The target is a Fur family transcriptional regulator from Cyanobacteriota.

Target sequence: MTDTLPAPSTRQRALLAALRDCGDEMSGQQLHRSLAGGPSAMGLATVYRNLRQLQQKGMVRCRHLPTGEALYAPVEQDRHHLTCVDCGETRPLDHCPIHGLSVPQDTQKDFELLFHTLEFFGLCQRCRDRQQLPS

Starting minibinder sequence: SFEEKVIKFIEESVKVALKILEEIIKNLKGYIGKPRVEIHIRVFGPGYKKVVITLIIYTLLKSGKIRENIYEITFIRKKKGFIFSMRSRTYIN

Predicted complex (target, then binder):
């Protein structure tokens, strides 16, 4: 190791694998239950501590529900989204809608860019059509 | 066009955020190695005149703990140019 964060621990790798196998966002409680009874079982507090460390390493991302519950996903999943503010539906974008948007990646000499996300918040076509009297 | 205006505004907002990031990193002290950064860009409709860029900066302290600096920069597009404001918080784990 030169001067970077440690590689993921065995427990951290298990959490990442569970997240990747799910293919959807998971809460810490869902992760805890998914590992229970297996070789990678750990306490709920340990799950949250390791998820925090994985987030700091740039390997997971987190968002919070209005209830306060945190949802986690691997950083490589669905980083570009469109979310409807009316119905709440979120979908991944097939391609980056901002053609040519360039956020420097491995070329910044003073820092390492782990990743970027781009999310648009608007009305989906269905909700817009329902609300809009004229087109 | 509308799309071109939105794209240009997002790009300008990112350019400003990166300049701010450079200044933040220049003033960070007491760490080893390179800072590690996440950049989150959120664009709000219906007019898409509001962009919020969150910079999350992780630094490894000599103690072995990780310092997390979070900057949230809000950009509002105006007829000429834009305005922005910033707030921040810091955690050590």
């Amino acid at each position: 190791m030169t001067d970077t964060l440690p590689a993921p621990s065995t427990r951290q790798r298990a959490l990442l694998a569970a997240l990747r196998d799910c293919g959807d966002e998971m809460s810490g409680q869902q992760l805890h239950r998914s590992l229970a009874g297996g070789p990678s079982a750990m306490g709920l507090a340990t799950v949250y501590r390791n998820l925090r460390q994985l987030q700091q390493k740039g390997m997971v991302r987190c968002r919070h529900l209005p209830t306060g519950e945190a949802l986690y996903a691997p950083v490589e999943q669905d980083r570009h989204h469109l979310t409807c503010v009316d119905c709440g539906e979120t979908r991944p974008l097939d391609h980056c809608p901002i053609h040519g948007l360039s956020v420097p990646q491995d070329t910044q000499k003073d820092f390492e860019l782990l990743f970027h996300t781009l999310e648009f918040f608007g009305l989906c076509q269905r909700c817009r059509d329902r609300q809009q009297l004229p087109s | 066009s509308f799309e071109e205006k939105v794209i240009k505004f997002i790009e300008e907002s990112v350019k400003v955020a990166l300049k701010i990031l450079e200044e933040i990193i220049k003033n960070l002290k007491g760490y080893i190695g390179k800072p590690r950064v996440e950049i989150h860009i959120r664009v709000f409709g219906p007019g898409y005149k509001k962009v919020v860029i969150t910079l999350i900066i992780y630094t490894l302290l000599k103690s072995g703990k990780i310092r997390e600096n979070i900057y949230e920069i809000t950009f509002i597009r105006k007829k000429k140019g834009f305005i922005f404001s910033m707030r921040s918080r810091t955690y050590i784990n």

All structures and binding effects described here are computed predictions, not measurements.

## Step 1

In what direction, if any, would changing binder arginine 36 to isoleucine and tyrosine 48 to alanine move predicted binding?

Result: Downward, so the starting design remains the parent sequence. On the binder's first strand, Ile36 keeps target Leu114 but loses arginine's other contacts, including a salt bridge to target Glu112. Loop residue Ala48 cannot reach target Phe120. Either replacement could be responsible.

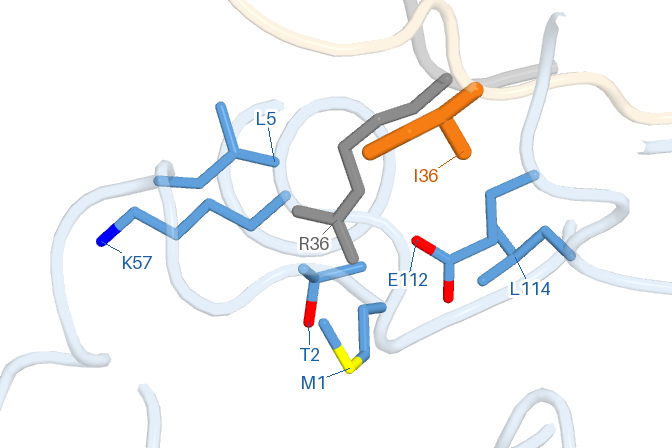
Arginine 36 (gray) to isoleucine (orange), with target Leu5, Lys57, Glu112 and Leu114 (blue). Only one of the repeated predictions is pictured each time, with dashes for its possible hydrogen bonds; the text counts only contacts that most of the models share.

## Step 2

Could changing binder leucine 18 to tyrosine and arginines 36 and 42 to lysine boost affinity?

Result: No, predicted binding stays level, and the parent sequence stands. Binder Tyr18 gains contacts along target Leu101 to Pro104, while Lys36 lacks the salt bridge to target Glu112. Gains and losses may cancel.

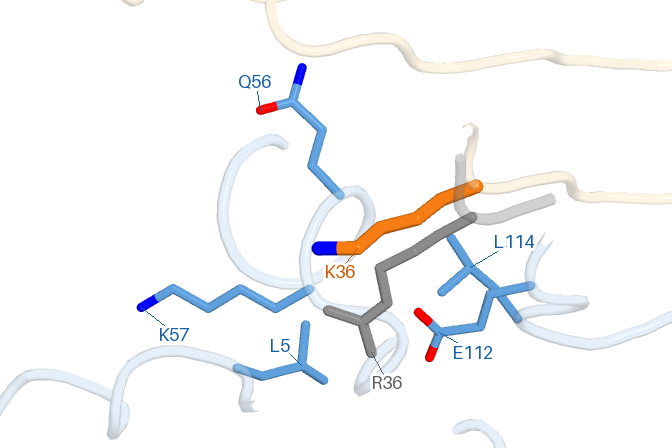
Arginine 36 to lysine, with target Glu112 and Leu114.

## Step 3

What is the expected outcome of changing binder valine 14 to serine, arginine 36 to glutamine and glutamate 38 to aspartate?

Result: Probably greatly diminished binding, so none is kept. The variant cannot be placed reliably on the target. Polar serine may suit target Leu101 less than valine does, but the cause is unresolved.

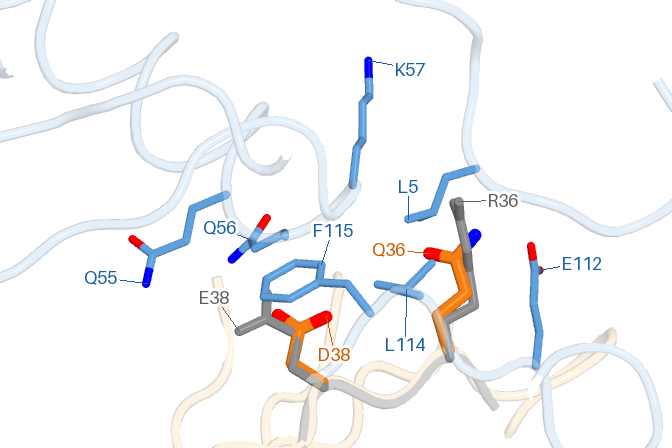
Arginine 36 to glutamine and glutamate 38 to aspartate, overlaid on the parent's pose, with target Glu112, Leu114 and Phe115.

## Step 4

Is changing binder leucine 21 to tyrosine and glutamate 22 to aspartate predicted to improve on the parent sequence?

Result: No, it is roughly equal, and neither is kept. The binder's Tyr21 ring still covers target Phe111, though Ile25 loses its hold there. Binder Asp22 sits near the similarly charged target Asp110.

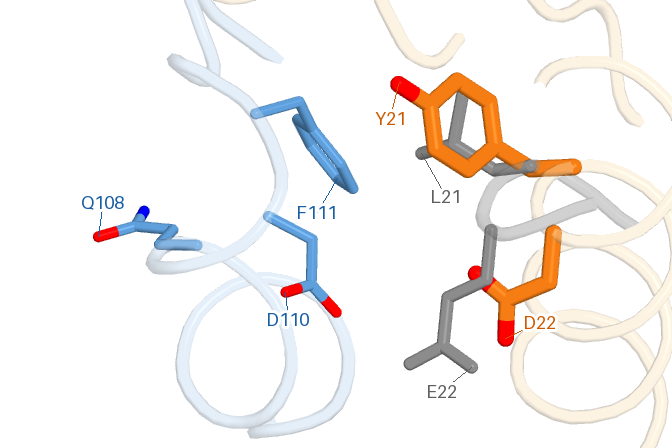
Leucine 21 to tyrosine and glutamate 22 to aspartate, with target Asp110 and Phe111.

## Step 5

Does changing binder isoleucine 10 to phenylalanine, glutamate 11 to serine and isoleucine 39 to tryptophan leave affinity intact?

Result: Yes, predicted affinity is about the same, and the parent sequence stays. The bulky binder Trp39 reaches target Pro104 and His116, but binder positions 10 and 48 let go of target Phe120, perhaps offsetting that gain.

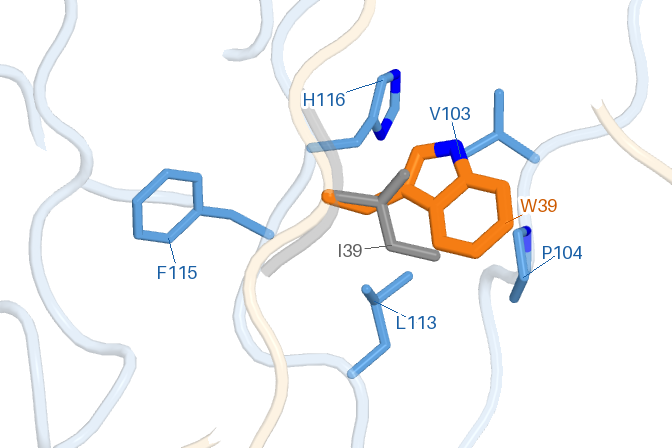
Isoleucine 39 to tryptophan, with target Pro104, Leu113 and His116.

## Step 6

Which way, if any, would changing binder isoleucine 32 to asparagine and arginine 42 to tyrosine move predicted binding?

Result: It stays put, as does the parent sequence. Binder Tyr42 touches target Glu119 as well as Phe121, without evident benefit. The binder's loop position 32 hardly engages the target either way.

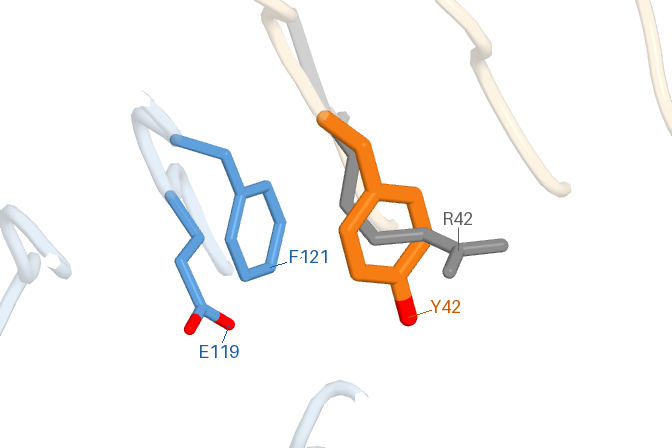
Arginine 42 to tyrosine, with target Glu119 and Phe121.

## Step 7

Could changing binder glutamate 38 to arginine, isoleucine 41 to alanine and valine 43 to asparagine boost binding?

Result: No, predicted binding falls sharply, and all are discarded. No dependable bound structure emerges. The parent's Ile41 and Val43 cover target Leu101, Leu118 and Phe120, a hydrophobic patch that small or polar replacements plausibly serve poorly. Binder Arg38 may also contribute.

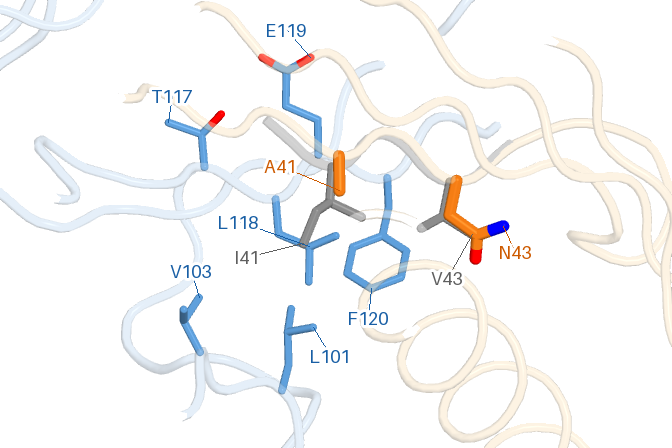
Isoleucine 41 to alanine and valine 43 to asparagine, with target Leu101, Leu118 and Phe120.

## Step 8

What outcome is expected from changing binder glutamate 11 to proline and proline 35 to aspartate?

Result: Probably unchanged binding, so neither is adopted. Binder Pro11 picks up target Leu101. Binder Asp35 loses target Phe111 but keeps the backbone hydrogen bond to target Glu112, which needs no particular side chain.

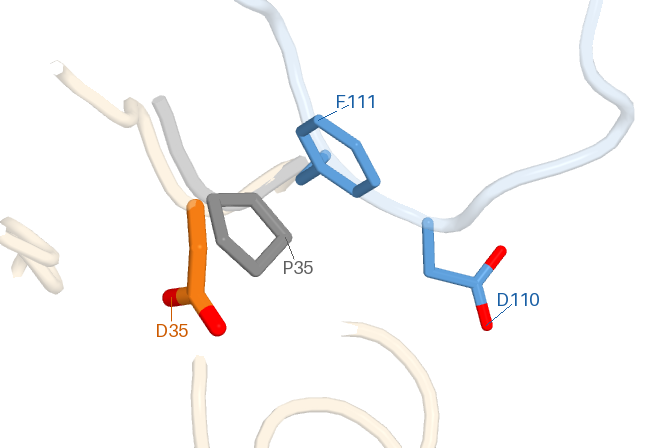
Proline 35 to aspartate, with target Asp110 and Phe111.

## Step 9

Is changing binder isoleucine 10 to tyrosine and valine 43 to leucine predicted to be an improvement?

Result: Yes, a large one, and this becomes the parent sequence. Tyr10 on the binder's helix and Leu43 on its strand both newly reach target Leu118, and the tyrosine hydrogen-bonds to the backbone of target Gly100. The longer side chains probably fill this hydrophobic patch better, though their contributions cannot be separated.

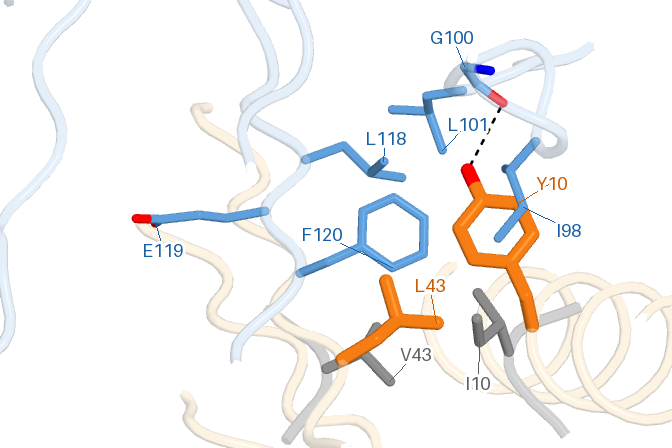
Valine 43 to leucine and isoleucine 10 to tyrosine, with target Ile98, Gly100, Leu118 and Phe120.

## Step 10

Does changing binder lysine 34 to leucine, leucine 43 to tyrosine and phenylalanine 44 to glutamine leave affinity intact?

Result: No, predicted affinity drops steeply, and the parent sequence stands. Binder Gln44 only grazes target Phe121, and binder Gly45 loses its backbone hydrogen bond to that residue, suggesting the strand's end loosens. Binder Leu34 also gives up a hydrogen bond to the backbone of target Lys109.

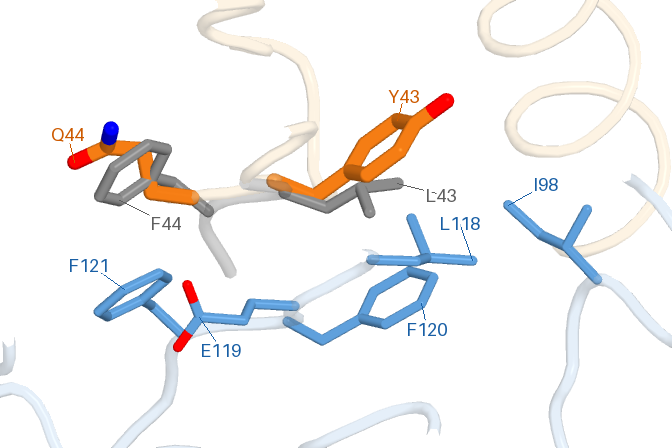
Leucine 43 to tyrosine and phenylalanine 44 to glutamine, with target Leu118, Phe120 and Phe121.

## Step 11

In what direction, if any, would changing binder glutamate 3 to leucine and arginines 36 and 42 to lysine move predicted binding?

Result: Upward, and all three enter the parent sequence. Binder Leu3, Lys36 and Lys42 touch target Pro97, Leu114 and Phe121 respectively, as their predecessors do, and position 36 loses its polar bonds. Leucine may suit the nonpolar proline, but the contacts do not explain the gain.

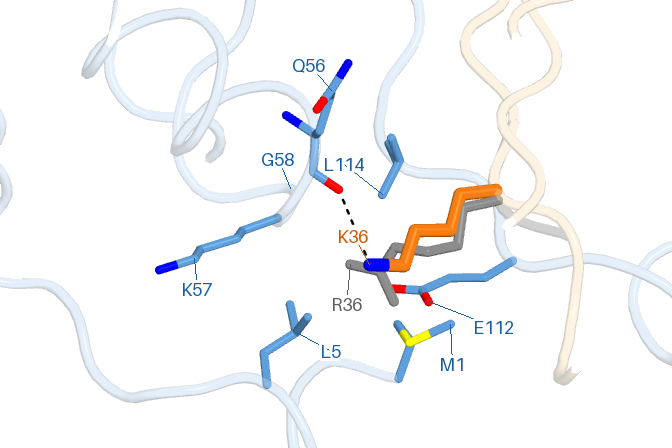
Arginine 36 to lysine, with target Gln56, Lys57, Glu112 and Leu114.

## Step 12

Could changing binder tyrosine 10 to phenylalanine, lysine 36 to glutamate and isoleucine 39 to valine boost affinity?

Result: No, predicted binding is much reduced, and none is kept. Binder Phe10 loses target Ile98 and only brushes Leu118, while the shorter Val39 loses target Leu101. Thinner hydrophobic packing is a plausible cause, though the charge reversal may matter too.

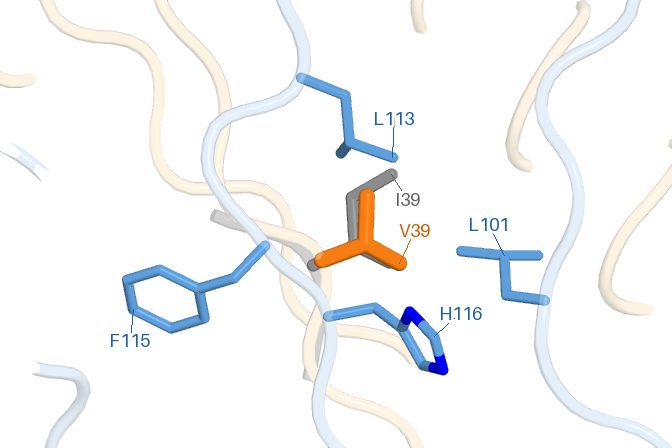
Isoleucine 39 to valine, with target Leu101 and Leu113.

## Step 13

What is the expected outcome of changing binder isoleucine 7 to phenylalanine, histidine 40 to threonine and phenylalanine 44 to tryptophan?

Result: Probably much weaker binding, so the parent sequence stays. Binder Thr40 still hydrogen-bonds to target Thr117 but loses histidine's packing against target Phe115 and Thr117, and binder Phe7 finds no lasting partner. These losses may outweigh the tryptophan's added contact with target Val85.

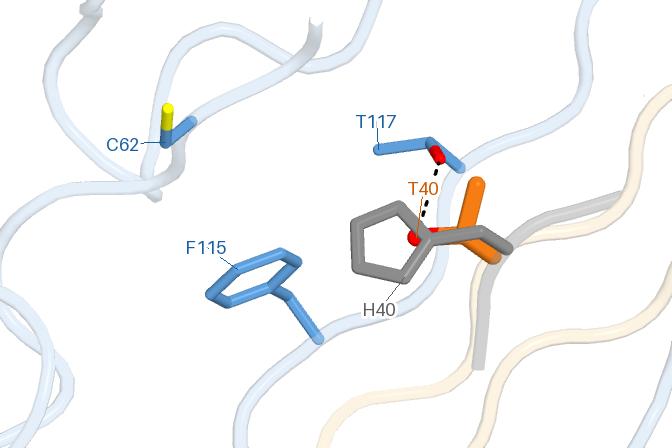
Histidine 40 to threonine, with target Phe115 and Thr117.

## Step 14

Is changing binder glutamate 38 to tyrosine, lysine 42 to leucine and glutamate 68 to lysine predicted to improve on the parent sequence?

Result: No, it is a large setback and is discarded. Binder Lys68 cannot keep the salt bridge to target Arg52, since both are positive. Binder Tyr38 trades target Gln55 and Leu114 for Cys62 and Thr117. Losing either glutamate could explain the decline.

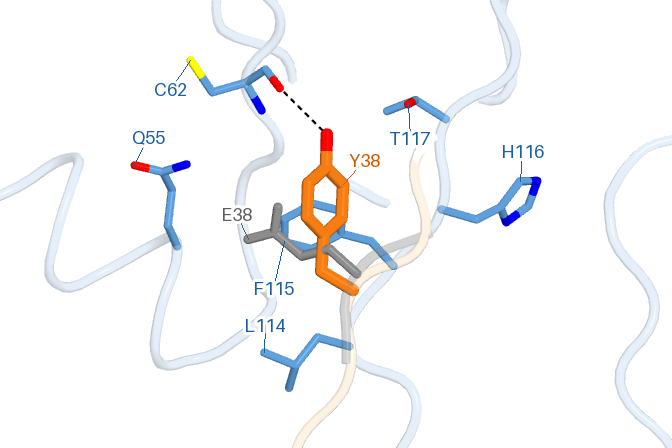
Glutamate 38 to tyrosine, with target Gln55, Cys62, Leu114, Phe115 and Thr117.

## Step 15

Does changing binder leucine 43 to valine and lysine 49 to alanine leave affinity intact?

Result: No, predicted affinity drops sharply, and neither is kept. Binder Val43 retains its backbone pairing but falls short of target Leu118, and binder Tyr10 shifts off target Ile98 and Leu118. Binder position 49 has no consistent target contact in either form, making the valine the likelier cause.

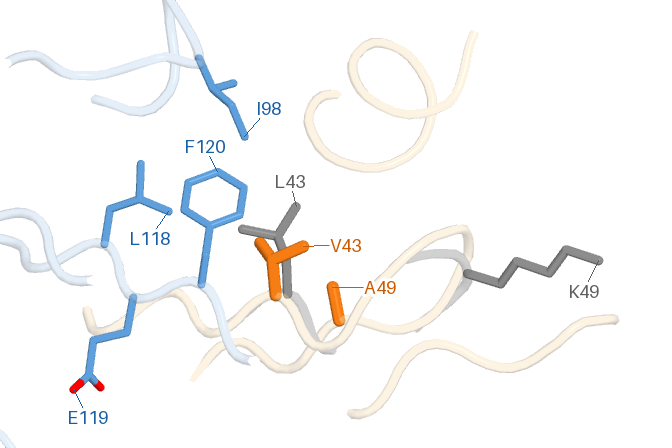
Leucine 43 to valine and lysine 49 to alanine, with target Leu118 and Phe120.

## Step 16

Which way, if any, would changing binder tyrosine 10 and leucine 43 both to valine move predicted binding?

Result: Far downward, so the parent sequence holds. The valines still touch target Ile98 and Phe120, but neither reaches target Leu118. This suggests that length matters here as well as hydrophobicity.

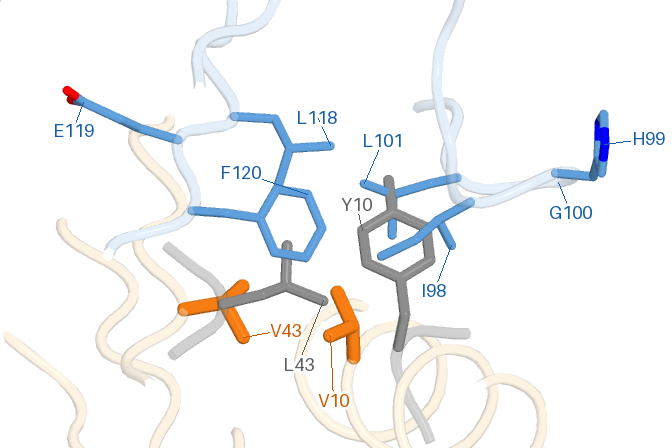
Leucine 43 and tyrosine 10 to valine, with target Ile98, Leu118 and Phe120.

## Step 17

Could changing binder valine 6 to alanine and leucine 21 to asparagine boost binding?

Result: No, predicted binding weakens greatly, and neither is adopted. Polar binder Asn21 scarcely meets target Phe111, Ala6 loses a light touch on target Ile98, and binder Tyr10 moves from target Ile98 and Leu118 toward Leu101 and Ser102. The helix may be losing its hydrophobic footing in two places.

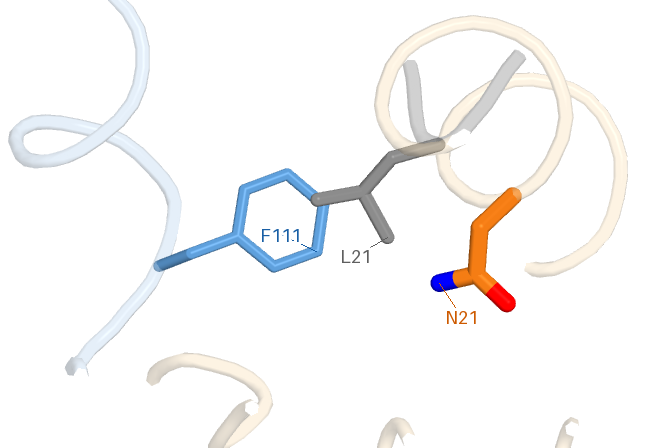
Leucine 21 to asparagine, with the parent binder overlaid on the new pose beside target Phe111.

## The final design

The best design comes from step 11 and is predicted to bind far better than the start, with a confidently modelled interface. It carries glutamate 3 to leucine, isoleucine 10 to tyrosine, arginines 36 and 42 to lysine, and valine 43 to leucine.

Final sequence: SFLEKVIKFYEESVKVALKILEEIIKNLKGYIGKPKVEIHIKLFGPGYKKVVITLIIYTLLKSGKIRENIYEITFIRKKKGFIFSMRSRTYIN

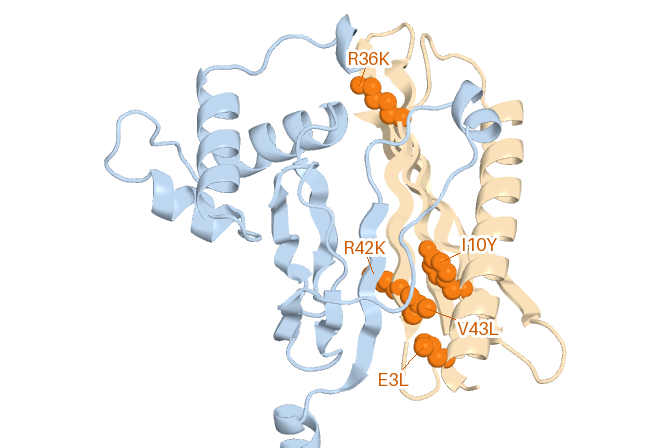
The final complex, with the target pale blue, the binder pale orange and the replaced side chains as orange spheres.

The predictions favor a binder whose residues 35 to 45 pair, backbone to backbone, with target Glu112 to Phe121. They particularly favor side chains long enough to reach target Leu118: binder Tyr10 and Leu43, alongside Ile41. Hydrophobic binder residues cover the rest, with Ile39 on target Leu101 and Leu113, Leu21 on target Phe111, and Phe44 on target Phe121. Binder Glu38, His40 and Glu68 supply polar partners for target Gln55, Thr117 and Arg52, while lysine suffices at binder positions 36 and 42.

The predictions disfavor shortening binder positions 10, 39, 41 or 43, putting polar amides at 21 or 44, and giving up those polar partners. Extra aromatic bulk brings no dependable gain. Because every step combines replacements, each single-position preference remains an inference.